An aspartate is the most distinctive residue of this site: a negative charge on a helix, with leucine, isoleucine and valine for close company. A binder that settles here has to satisfy greasy side chains and an acid within a few residues of each other. The protein that carries it is a helix-turn-helix transcriptional regulator from an unclassified Paraburkholderia, possibly a single domain of it, and the binder is a nanobody. Both chains are numbered sequentially from the first residue shown.

Target sequence: MQISLPMRHTAARAICEEKQFEGNSMSIKPKRTTQGPTAALPEPPPPWLDSVLQALEADTTAELSMTDIAVSVNLSKSYFFRIFRRSVGYTPHQWRLRIRIAAAQIDLIELHDGIAQIAQRYGFSDQAHFTRVFRRLVGKTPTSWLANEAPVMTLTT
Starting nanobody: EVQLVESGGGLVRAGGSLRLSCAASLRTSLFGFILAGWFRQDPGKEREFVAAIFTIEGNTSYPDSVKGRFTISKDNARNAVYLQMNNLKPEDTAVYYCAVNRGADLGVESYKYWGQGTQVTVSS

Predicted complex (target, then binder):
């Protein structure tokens, strides 16, 4: 079964934004930034945020440089990282990695591809590298997750 | 695999208009690239830059030869890029190529993924 590109992006983002639905599953809660003593009203998200999120989600093999993304929105890299992290709770690198792992989880369930093939699809150097990252973010190896926890993951429409 | 398909070429009289479309395959999001662009090539000449758009914020770039006559646009929902060509001249006759670039460099050598091209012919 093939999921269209827009549907796959939506599902992976939803996984990353939701509270984890498994024990040691990946957390998408934003990290709190340091606030000053006189907090202003919450700023609206920057106008470029949704477009940058879409770009990071589409960059499934992590080929876009963060410098080029910052240039595309007319910002310095440091300012871009600061505003992105304040708005999202993760750095752009962290968010992209989390999205790639979430998309891999969907593929493991729906496409029944081998773990090595999925590692290559998402730009990991090898299966061992993918397994380490997956375990760090999800809490279990891909094989253990598939056997014990994948059946409870639900994609909402 | 990045796949781009151009359409909308054809024969038109001088002064007329055409709209070219560049659609990315279902497996390719244009958001996975920083730039999308249009190039053209006359027989026996080098490829010429025609238009570029930054896929994230939509800023555009044009050479003087087409500025004011051609407009590049994107439609993220349709995963497509367009080139509206107005007031066409015989010298606009060429094969038009859609291309995408993962970096922010506008130079033709920085575009690594190309469509097959669509013929535009402008008659006097």
């Amino acid at each position: 079964m093939q999921i269209s590109l827009p549907m796959r992006h939506t599902a992976a983002r939803a996984i990353c934004e939701e509270k984890q639905f498994e024990g040691n599953s990946m957390s998408i809660k934003p990290k709190r930034t340091t606030q000053g003593p006189t907090a202003a009203l919450p700023e609206p998200p920057p106008p470029w945020l949704d477009s940058v999120l879409q770009a990071l989600e589409a960059d499934t093999t992590a080929e876009l440089s963060m410098t080029d993304i910052a240039v595309s929105v007319n910002l310095s890299k440091s300012y871009f990282f600061r505003i992105f992290r304040r708005s999202v709770g993760y750095t752009p690198h962290q968010w992209r990695l989390r999205i790639r792992i979430a998309a891999a989880q969907i593929d493991l369930i729906e496409l029944h591809d081998g773990i090595a093939q999925i590692a290559q699809r998402y730009g990991f150097s090898d299966q061992a590298h993918f397994t380490r990252v997956f375990r760090r973010l999800v809490g279990k190896t891909p094989t253990s997750w598939l056997a014990n926890e994948a059946p409870v993951m639900t994609l909402t429409t | 695999e990045v796949q781009l398909v151009e359409s909308g070429g054809g024969l038109v009289r001088a002064g007329g208009s055409l709209r070219l479309s560049c659609a990315a395959s279902l497996r390719t999001s244009l958001f996975g690239f920083i730039l999308a662009g249009w190039f053209r090539q006359d027989p026996g000449k080098e490829r010429e830059f025609v238009a570029a758009i930054f896929t994230i914020e939509g800023n555009t770039s044009y050479p003087d030869s087409v500025k004011g006559r051609f407009t590049i646009s994107k439609d993220n929902a349709r995963n497509a890029v367009y080139l509206q060509m107005n007031n066409l001249k015989p010298e606009d006759t060429a094969v038009y190529y859609c291309a995408v670039n993962r970096g922010a460099d506008l130079g033709v050598e920085s575009y690594k993924y190309w469509g097959q091209g669509t013929q535009v012919t402008v008659s006097s």

The aspartate is Asp68 of the target. Around it the site gathers helical residues (Trp48, Ser51, Val52, Gln54, Ala55, Ala58, Ile69, Val71, Ser72, Val73) and loop residues (Asp59, Glu63, Leu64), with Leu5 at the edge. In the starting nanobody, Ile34 of CDR1 lies against target Leu64, Asp68 and Ile69, while Phe31 covers Ser51, Gln54 and Ala55. In CDR2, Ile56 makes a backbone hydrogen bond to Ser51 and packs against Ser51, Ala55 and Ile69; its neighbour Glu57 rests on Trp48 and Val73, and Phe54 on Ser72. In CDR3, Arg102 forms a salt bridge with Glu63, and Ala104 sits against Asp68 and Val71. Structures and binding outcomes alike are computer estimates; nothing here has been measured.

The first candidate carries two CDR1 substitutions, Ser29→Gly and Ile34→Val. Its predicted affinity for the target is much lower than that of the current lead, which stays unchanged. Ser29 has only a marginal contact with target Ala58, whereas Ile34 is buried against Leu64, Asp68 and Ile69. The model finds no trustworthy placement for the variant, so its new contacts cannot be read. Valine is smaller than isoleucine and may fill this pocket less well, though the glycine could share the blame.

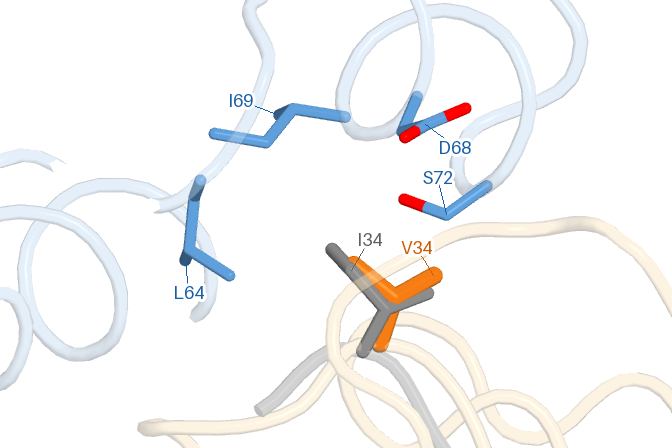
Binder Ile34→Val (old side chain gray, new one orange) beside target residues Leu64, Asp68, Ile69 and Ser72 (blue). Only one of the repeated predictions is pictured each time, with dashes for its possible hydrogen bonds; the text follows the consensus of the predictions, so the two can differ.

The next candidate pairs Leu26→Trp in CDR1 with Asn59→Tyr in CDR2. The predicted consequence is preserved binding, about equal to the current lead, which is kept. Leu26 only grazes target Leu5; the tryptophan packs against Ser4 and Pro6 instead. Tyr59 keeps the slight contact with Ser72 and adds an equally slight one with Asn74. The extra aromatic surface probably lands at the rim, where it adds little.

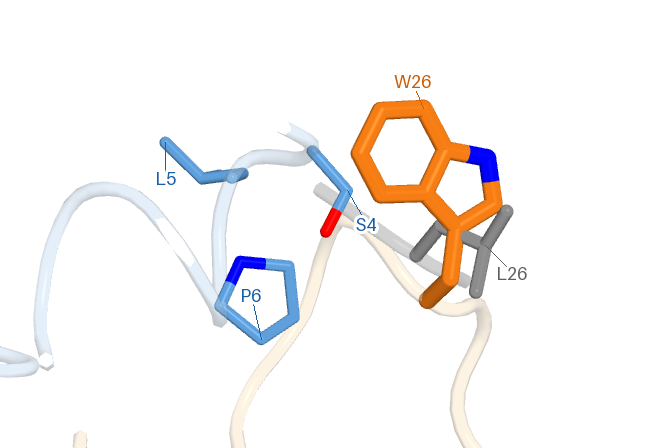
Binder Leu26→Trp near target residues Ser4, Leu5 and Pro6.

Ser29→Arg and Phe31→Leu come together in CDR1. The verdict is a predicted binder far more impaired than a small change would suggest, and the lead is retained. Before the change, Ser29 has its marginal contact with target Ala58, and Phe31 covers Ser51, Gln54 and Ala55. Afterwards no reliable pose emerges. One possible reason is that a long, charged arginine is hard to place beside a small alanine, but the loss of the phenylalanine ring cannot be separated from it.

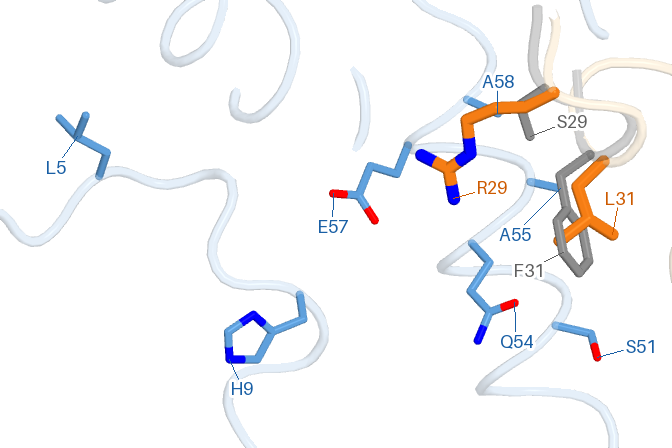
Binder Phe31→Leu and Ser29→Arg, with target residues Leu5, His9, Ser51, Gln54, Ala55, Glu57 and Ala58.

Gly32→Ala in CDR1 is joined by Ala104→Ser in CDR3. This is likely a better binder than the current lead, by a plain margin, and it becomes the lead. Gly32 only skims target Ala58 and Leu64; Ala32 packs properly on Ala58. Ala104 rests on Asp68 and Val71, while Ser104 makes hydrogen bonds to Asp68 through both its side chain and its backbone. A small hydroxyl plausibly suits an acid better than a methyl group does, but the pair is scored as a unit.

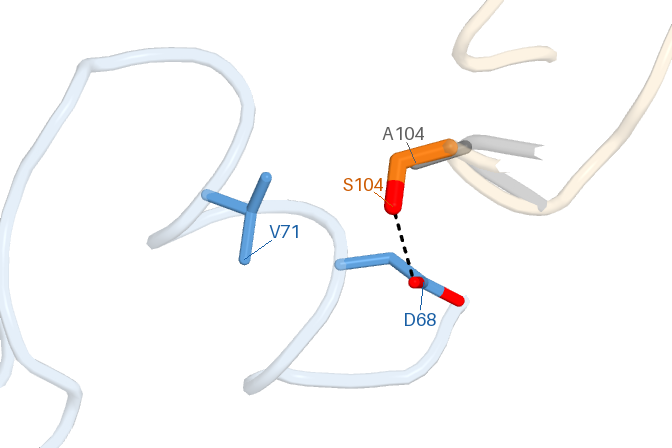
Binder Ala104→Ser facing target residues Asp68 and Val71.

With those two residues in place, CDR1 takes Phe31→Ala and Ile34→Leu. Predicted affinity is higher than the lead's, again plainly, and the candidate is carried forward. Phe31, which by now packs only on target Gln54, gives way to an alanine that touches the same residue. Leu34 keeps all three of isoleucine's partners, Leu64, Asp68 and Ile69. Elsewhere Ile56 gains Val73 but loses Ala55, and Phe54 lets go of Ser72. Since the contact list hardly grows, it does not explain the gain; a better fit of leucine's shape is only a guess.

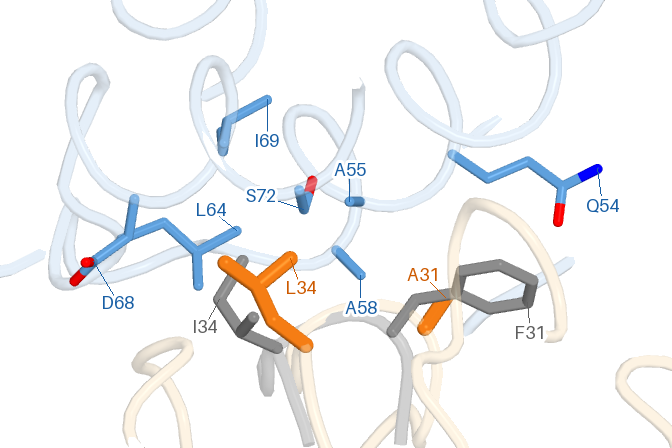
Binder Ile34→Leu and Phe31→Ala among target residues Gln54, Ala55, Ala58, Leu64, Asp68, Ile69 and Ser72.

Ala32→Leu in CDR1 and Glu57→Pro in CDR2 make up the next candidate. The expected consequence is severely weakened binding, so the lead remains. Ala32 packs on target Ala58, and Glu57 on Val73; with both replaced, the model offers no dependable pose. Leucine may be too bulky beside Ala58, and proline restricts the backbone, so either change could be responsible.

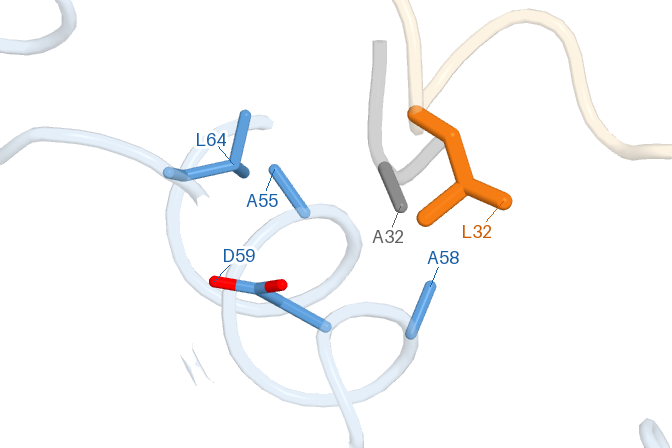
Binder Ala32→Leu near target residues Ala55, Ala58, Asp59 and Leu64.

Leu26→Tyr and Ser29→Asn both fall in CDR1. The verdict is a predicted equivalent of the lead, which is not replaced. Tyr26 exchanges a faint touch on target Leu5 for packing on Gln2, and Asn29 packs on Ala58, where serine has only marginal contacts with Leu5 and Ala58. These added contacts probably lie too far out to matter much.

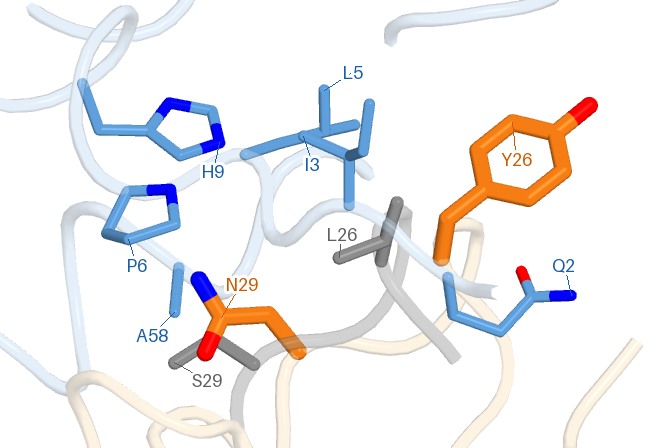
Binder Ser29→Asn and Leu26→Tyr, with target residues Gln2, Ile3, Leu5, Pro6, His9 and Ala58.

Ala32→Asn is combined with Glu57→Asp, a shortening of the acid in CDR2. This is likely a much poorer binder than the current lead, which stands. Yet both new side chains hold their predecessors' contacts, Asn32 with target Ala58 and Asp57 with Val73. Phe54 even regains Ser72, and Ser104 adds packing on Asp68. The visible loss is a hydrogen bond from framework Asn76 to Gln54, which seems too little to account for so large a drop.

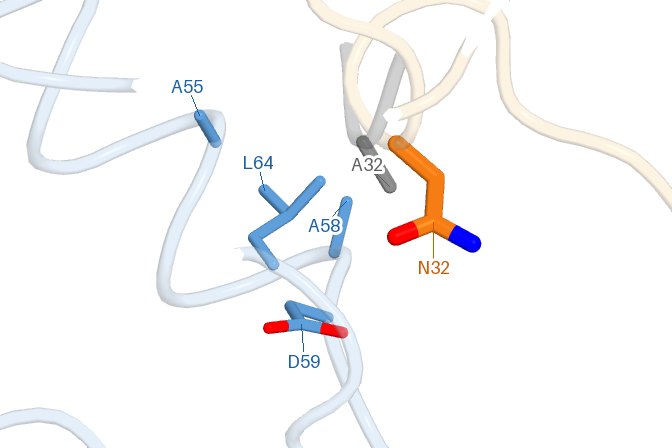
Binder Ala32→Asn beside target residues Ala55, Ala58, Asp59 and Leu64.

Two buried positions change at once in Leu34→Phe and Ile56→Met. Predicted affinity is far lower than the lead's, and the candidate is dropped. Leu34 packs on target Leu64, Asp68 and Ile69; Ile56 packs on Ser51, Val52 and Val73. The substituted version yields no convincing pose. An aromatic ring at position 34 may simply be too large for the space, but methionine is not cleared.

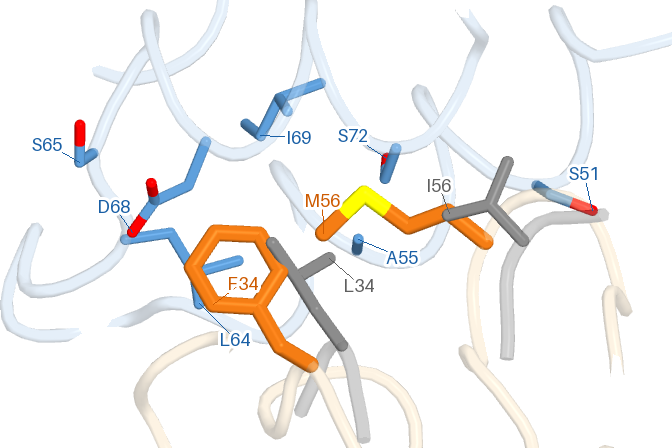
Binder Ile56→Met and Leu34→Phe around target residues Ser51, Ala55, Leu64, Ser65, Asp68, Ile69 and Ser72.

Thr28→Ser in CDR1 accompanies Tyr113→Leu at the far end of CDR3. The predicted consequence is preserved binding, and the lead carries on. Ser28 brushes target Leu5 just as threonine does. Leu113 loses a faint contact with Glu63, and Ile56 no longer reaches Val73. Both altered residues are peripheral, which probably explains the small effect.

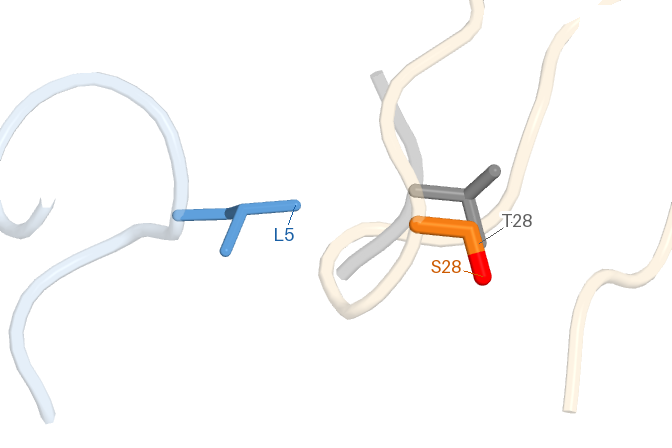
Binder Thr28→Ser near target residue Leu5.

In CDR2, Ile56→Leu and Glu57→Val alter adjacent residues. The verdict is a predicted improvement, plain in size, and this candidate becomes the lead. Ile56 packs on target Ser51, Val52 and Val73; Leu56 keeps these, adds Ile69, and makes a backbone hydrogen bond to Ser51. Val57 packs on Val73, as glutamate does. Replacing a charge with a greasy side chain plausibly suits that valine, though the two gains cannot be divided.

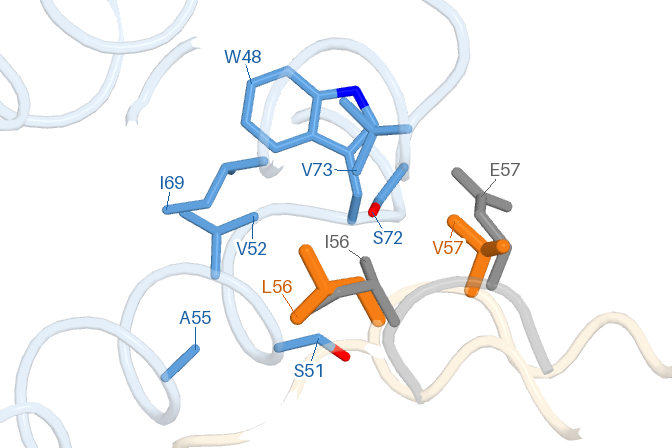
Binder Ile56→Leu and Glu57→Val with target residues Trp48, Ser51, Val52, Ala55, Ile69, Ser72 and Val73.

Ala31→Arg in CDR1 is tested with Ser104→Ala in CDR3, which restores the starting residue there. The candidate is likely on par with the current lead, and the lead is kept. Arg31 packs on target Gln54 and adds a hydrogen bond to it. Ala104 gives up the hydrogen bond to Asp68 and packs on Asp68 and Val71 instead, while Leu56 loses Val52. The polar gain at one end may offset the polar loss at the other.

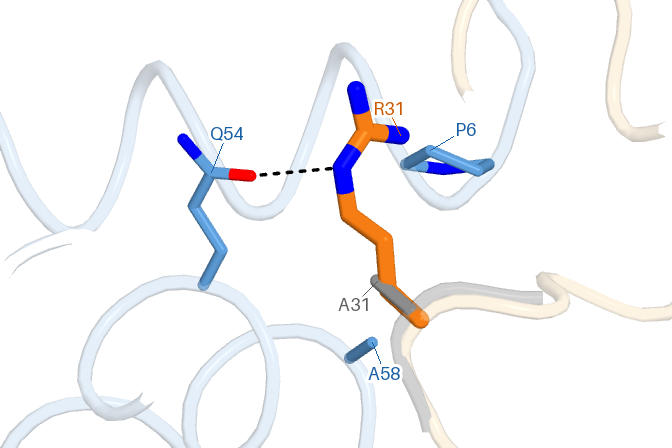
Binder Ala31→Arg near target residues Pro6, Gln54 and Ala58.

Leu26→Pro in CDR1 goes with Leu56→Ser in CDR2. Predicted affinity falls far below the lead's, and the lead holds. Pro26 still grazes target Leu5. Ser56 keeps the backbone hydrogen bond to Ser51 but loses all packing on Ser51, Val52, Ile69 and Val73. New packing by Phe54 on Ser72 and by Ser104 on Asp68 and Val71 does not make up for it. A small polar side chain probably leaves this greasy patch uncovered.

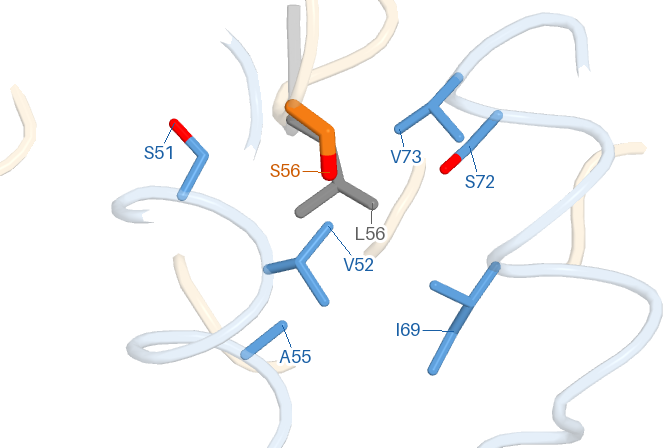
Binder Leu56→Ser among target residues Ser51, Val52, Ala55, Ile69, Ser72 and Val73.

Leu56→Val is paired with Arg102→Tyr in CDR3. The expected consequence is greatly weakened binding, so nothing is carried forward. Val56 retains the backbone hydrogen bond and packing on target Ser51, but not Val52, Ile69 or Val73. Tyr102 still packs on Glu63 and Leu64 without arginine's salt bridge to Glu63, and Ser104 loses its hydrogen bond to Asp68. Lost reach at 56 and lost charge at 102 are both plausible causes.

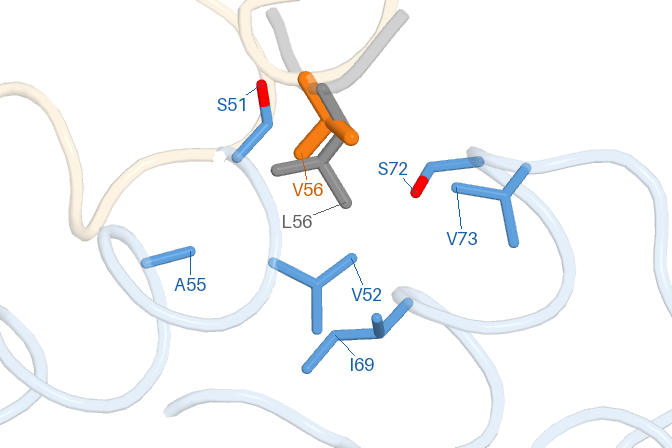
Binder Leu56→Val beside target residues Ser51, Val52, Ala55, Ile69, Ser72 and Val73.

Leu56→Phe and Tyr113→Lys form another CDR2 and CDR3 pair. The verdict is a severely impaired binder, by prediction, and the lead is unchanged. Leu56 has its full set of partners in target Ser51, Val52, Ile69 and Val73, while Tyr113 only grazes Glu63. The model reaches no firm pose for the variant. The bulk of phenylalanine is a reasonable suspect, with the lysine's part unresolved.

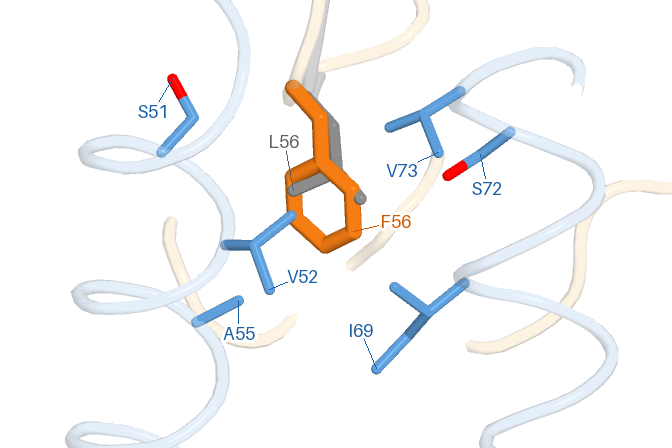
Binder Leu56→Phe with target residues Ser51, Val52, Ala55, Ile69, Ser72 and Val73.

Ala32→Ile in CDR1 is combined with Ser104→Tyr in CDR3. This is likely a far poorer binder than the current lead, which is retained. Ile32 packs on target Ala58 and Asp59, exactly as Ala32 does. Tyr104 packs on Asp68 and Val71 but loses serine's hydrogen bond to Asp68. Added bulk at either position may disturb the fit, although the contacts alone do not show which matters.

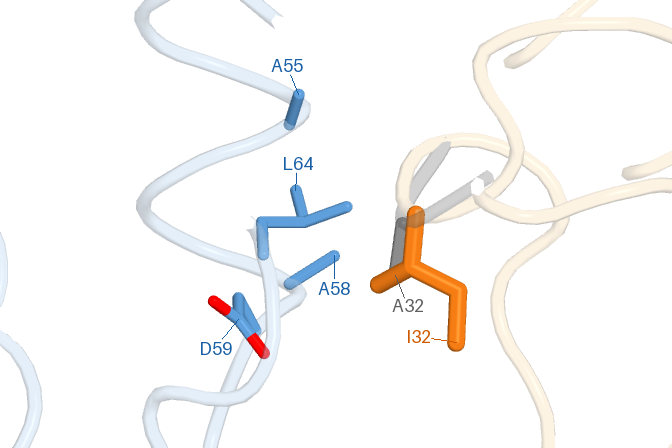
Binder Ala32→Ile near target residues Ala55, Ala58, Asp59 and Leu64.

The overall best is therefore the lead set by Ile56→Leu with Glu57→Val, which also carries Gly32→Ala, Ala104→Ser, Phe31→Ala and Ile34→Leu. It is predicted to bind far better than the starting nanobody.

Final nanobody: EVQLVESGGGLVRAGGSLRLSCAASLRTSLAAFLLAGWFRQDPGKEREFVAAIFTLVGNTSYPDSVKGRFTISKDNARNAVYLQMNNLKPEDTAVYYCAVNRGSDLGVESYKYWGQGTQVTVSS

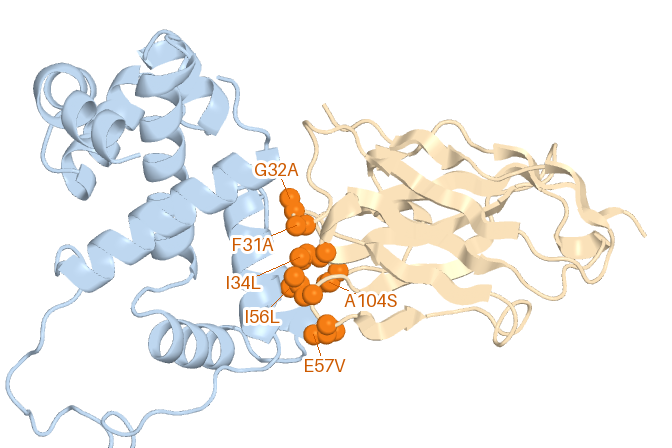
The whole final complex, target pale blue and binder pale orange, with the side chains that differ from the start as orange spheres.

What this target wants, as far as the predictions go, is a compact greasy core framed by a few polar contacts. Binder positions 34 and 56 carry the core. Both favor leucine: at 34 against target Leu64, Asp68 and Ile69, and at 56 against Ser51, Val52, Ile69 and Val73. Candidates with valine or phenylalanine at either position, or with methionine or serine at 56, all fare much worse, though each has a second substitution. Position 32 favors alanine against Ala58; leucine, isoleucine and asparagine there all appear in poor candidates. Position 57 does best with valine beside Val73, while proline and aspartate appear only in failures.

Of the polar contacts, Arg102 is worth keeping for its salt bridge with Glu63, since its one replacement accompanies a large loss. At 104 a small residue is favored: serine can hydrogen-bond to Asp68, alanine is tolerated alongside Arg31, and tyrosine coincides with a steep drop. Position 31 accepts alanine or arginine against Gln54. The outer positions 26, 28, 29, 59 and 113 offer little predicted gain, even when a new side chain finds something to touch. The predictions favor spending effort on the core and avoiding excess bulk, lost greasy cover and lost charge pairing there and at its edge. Because every candidate changes two residues at once, these remain leanings, not proofs, for any single position.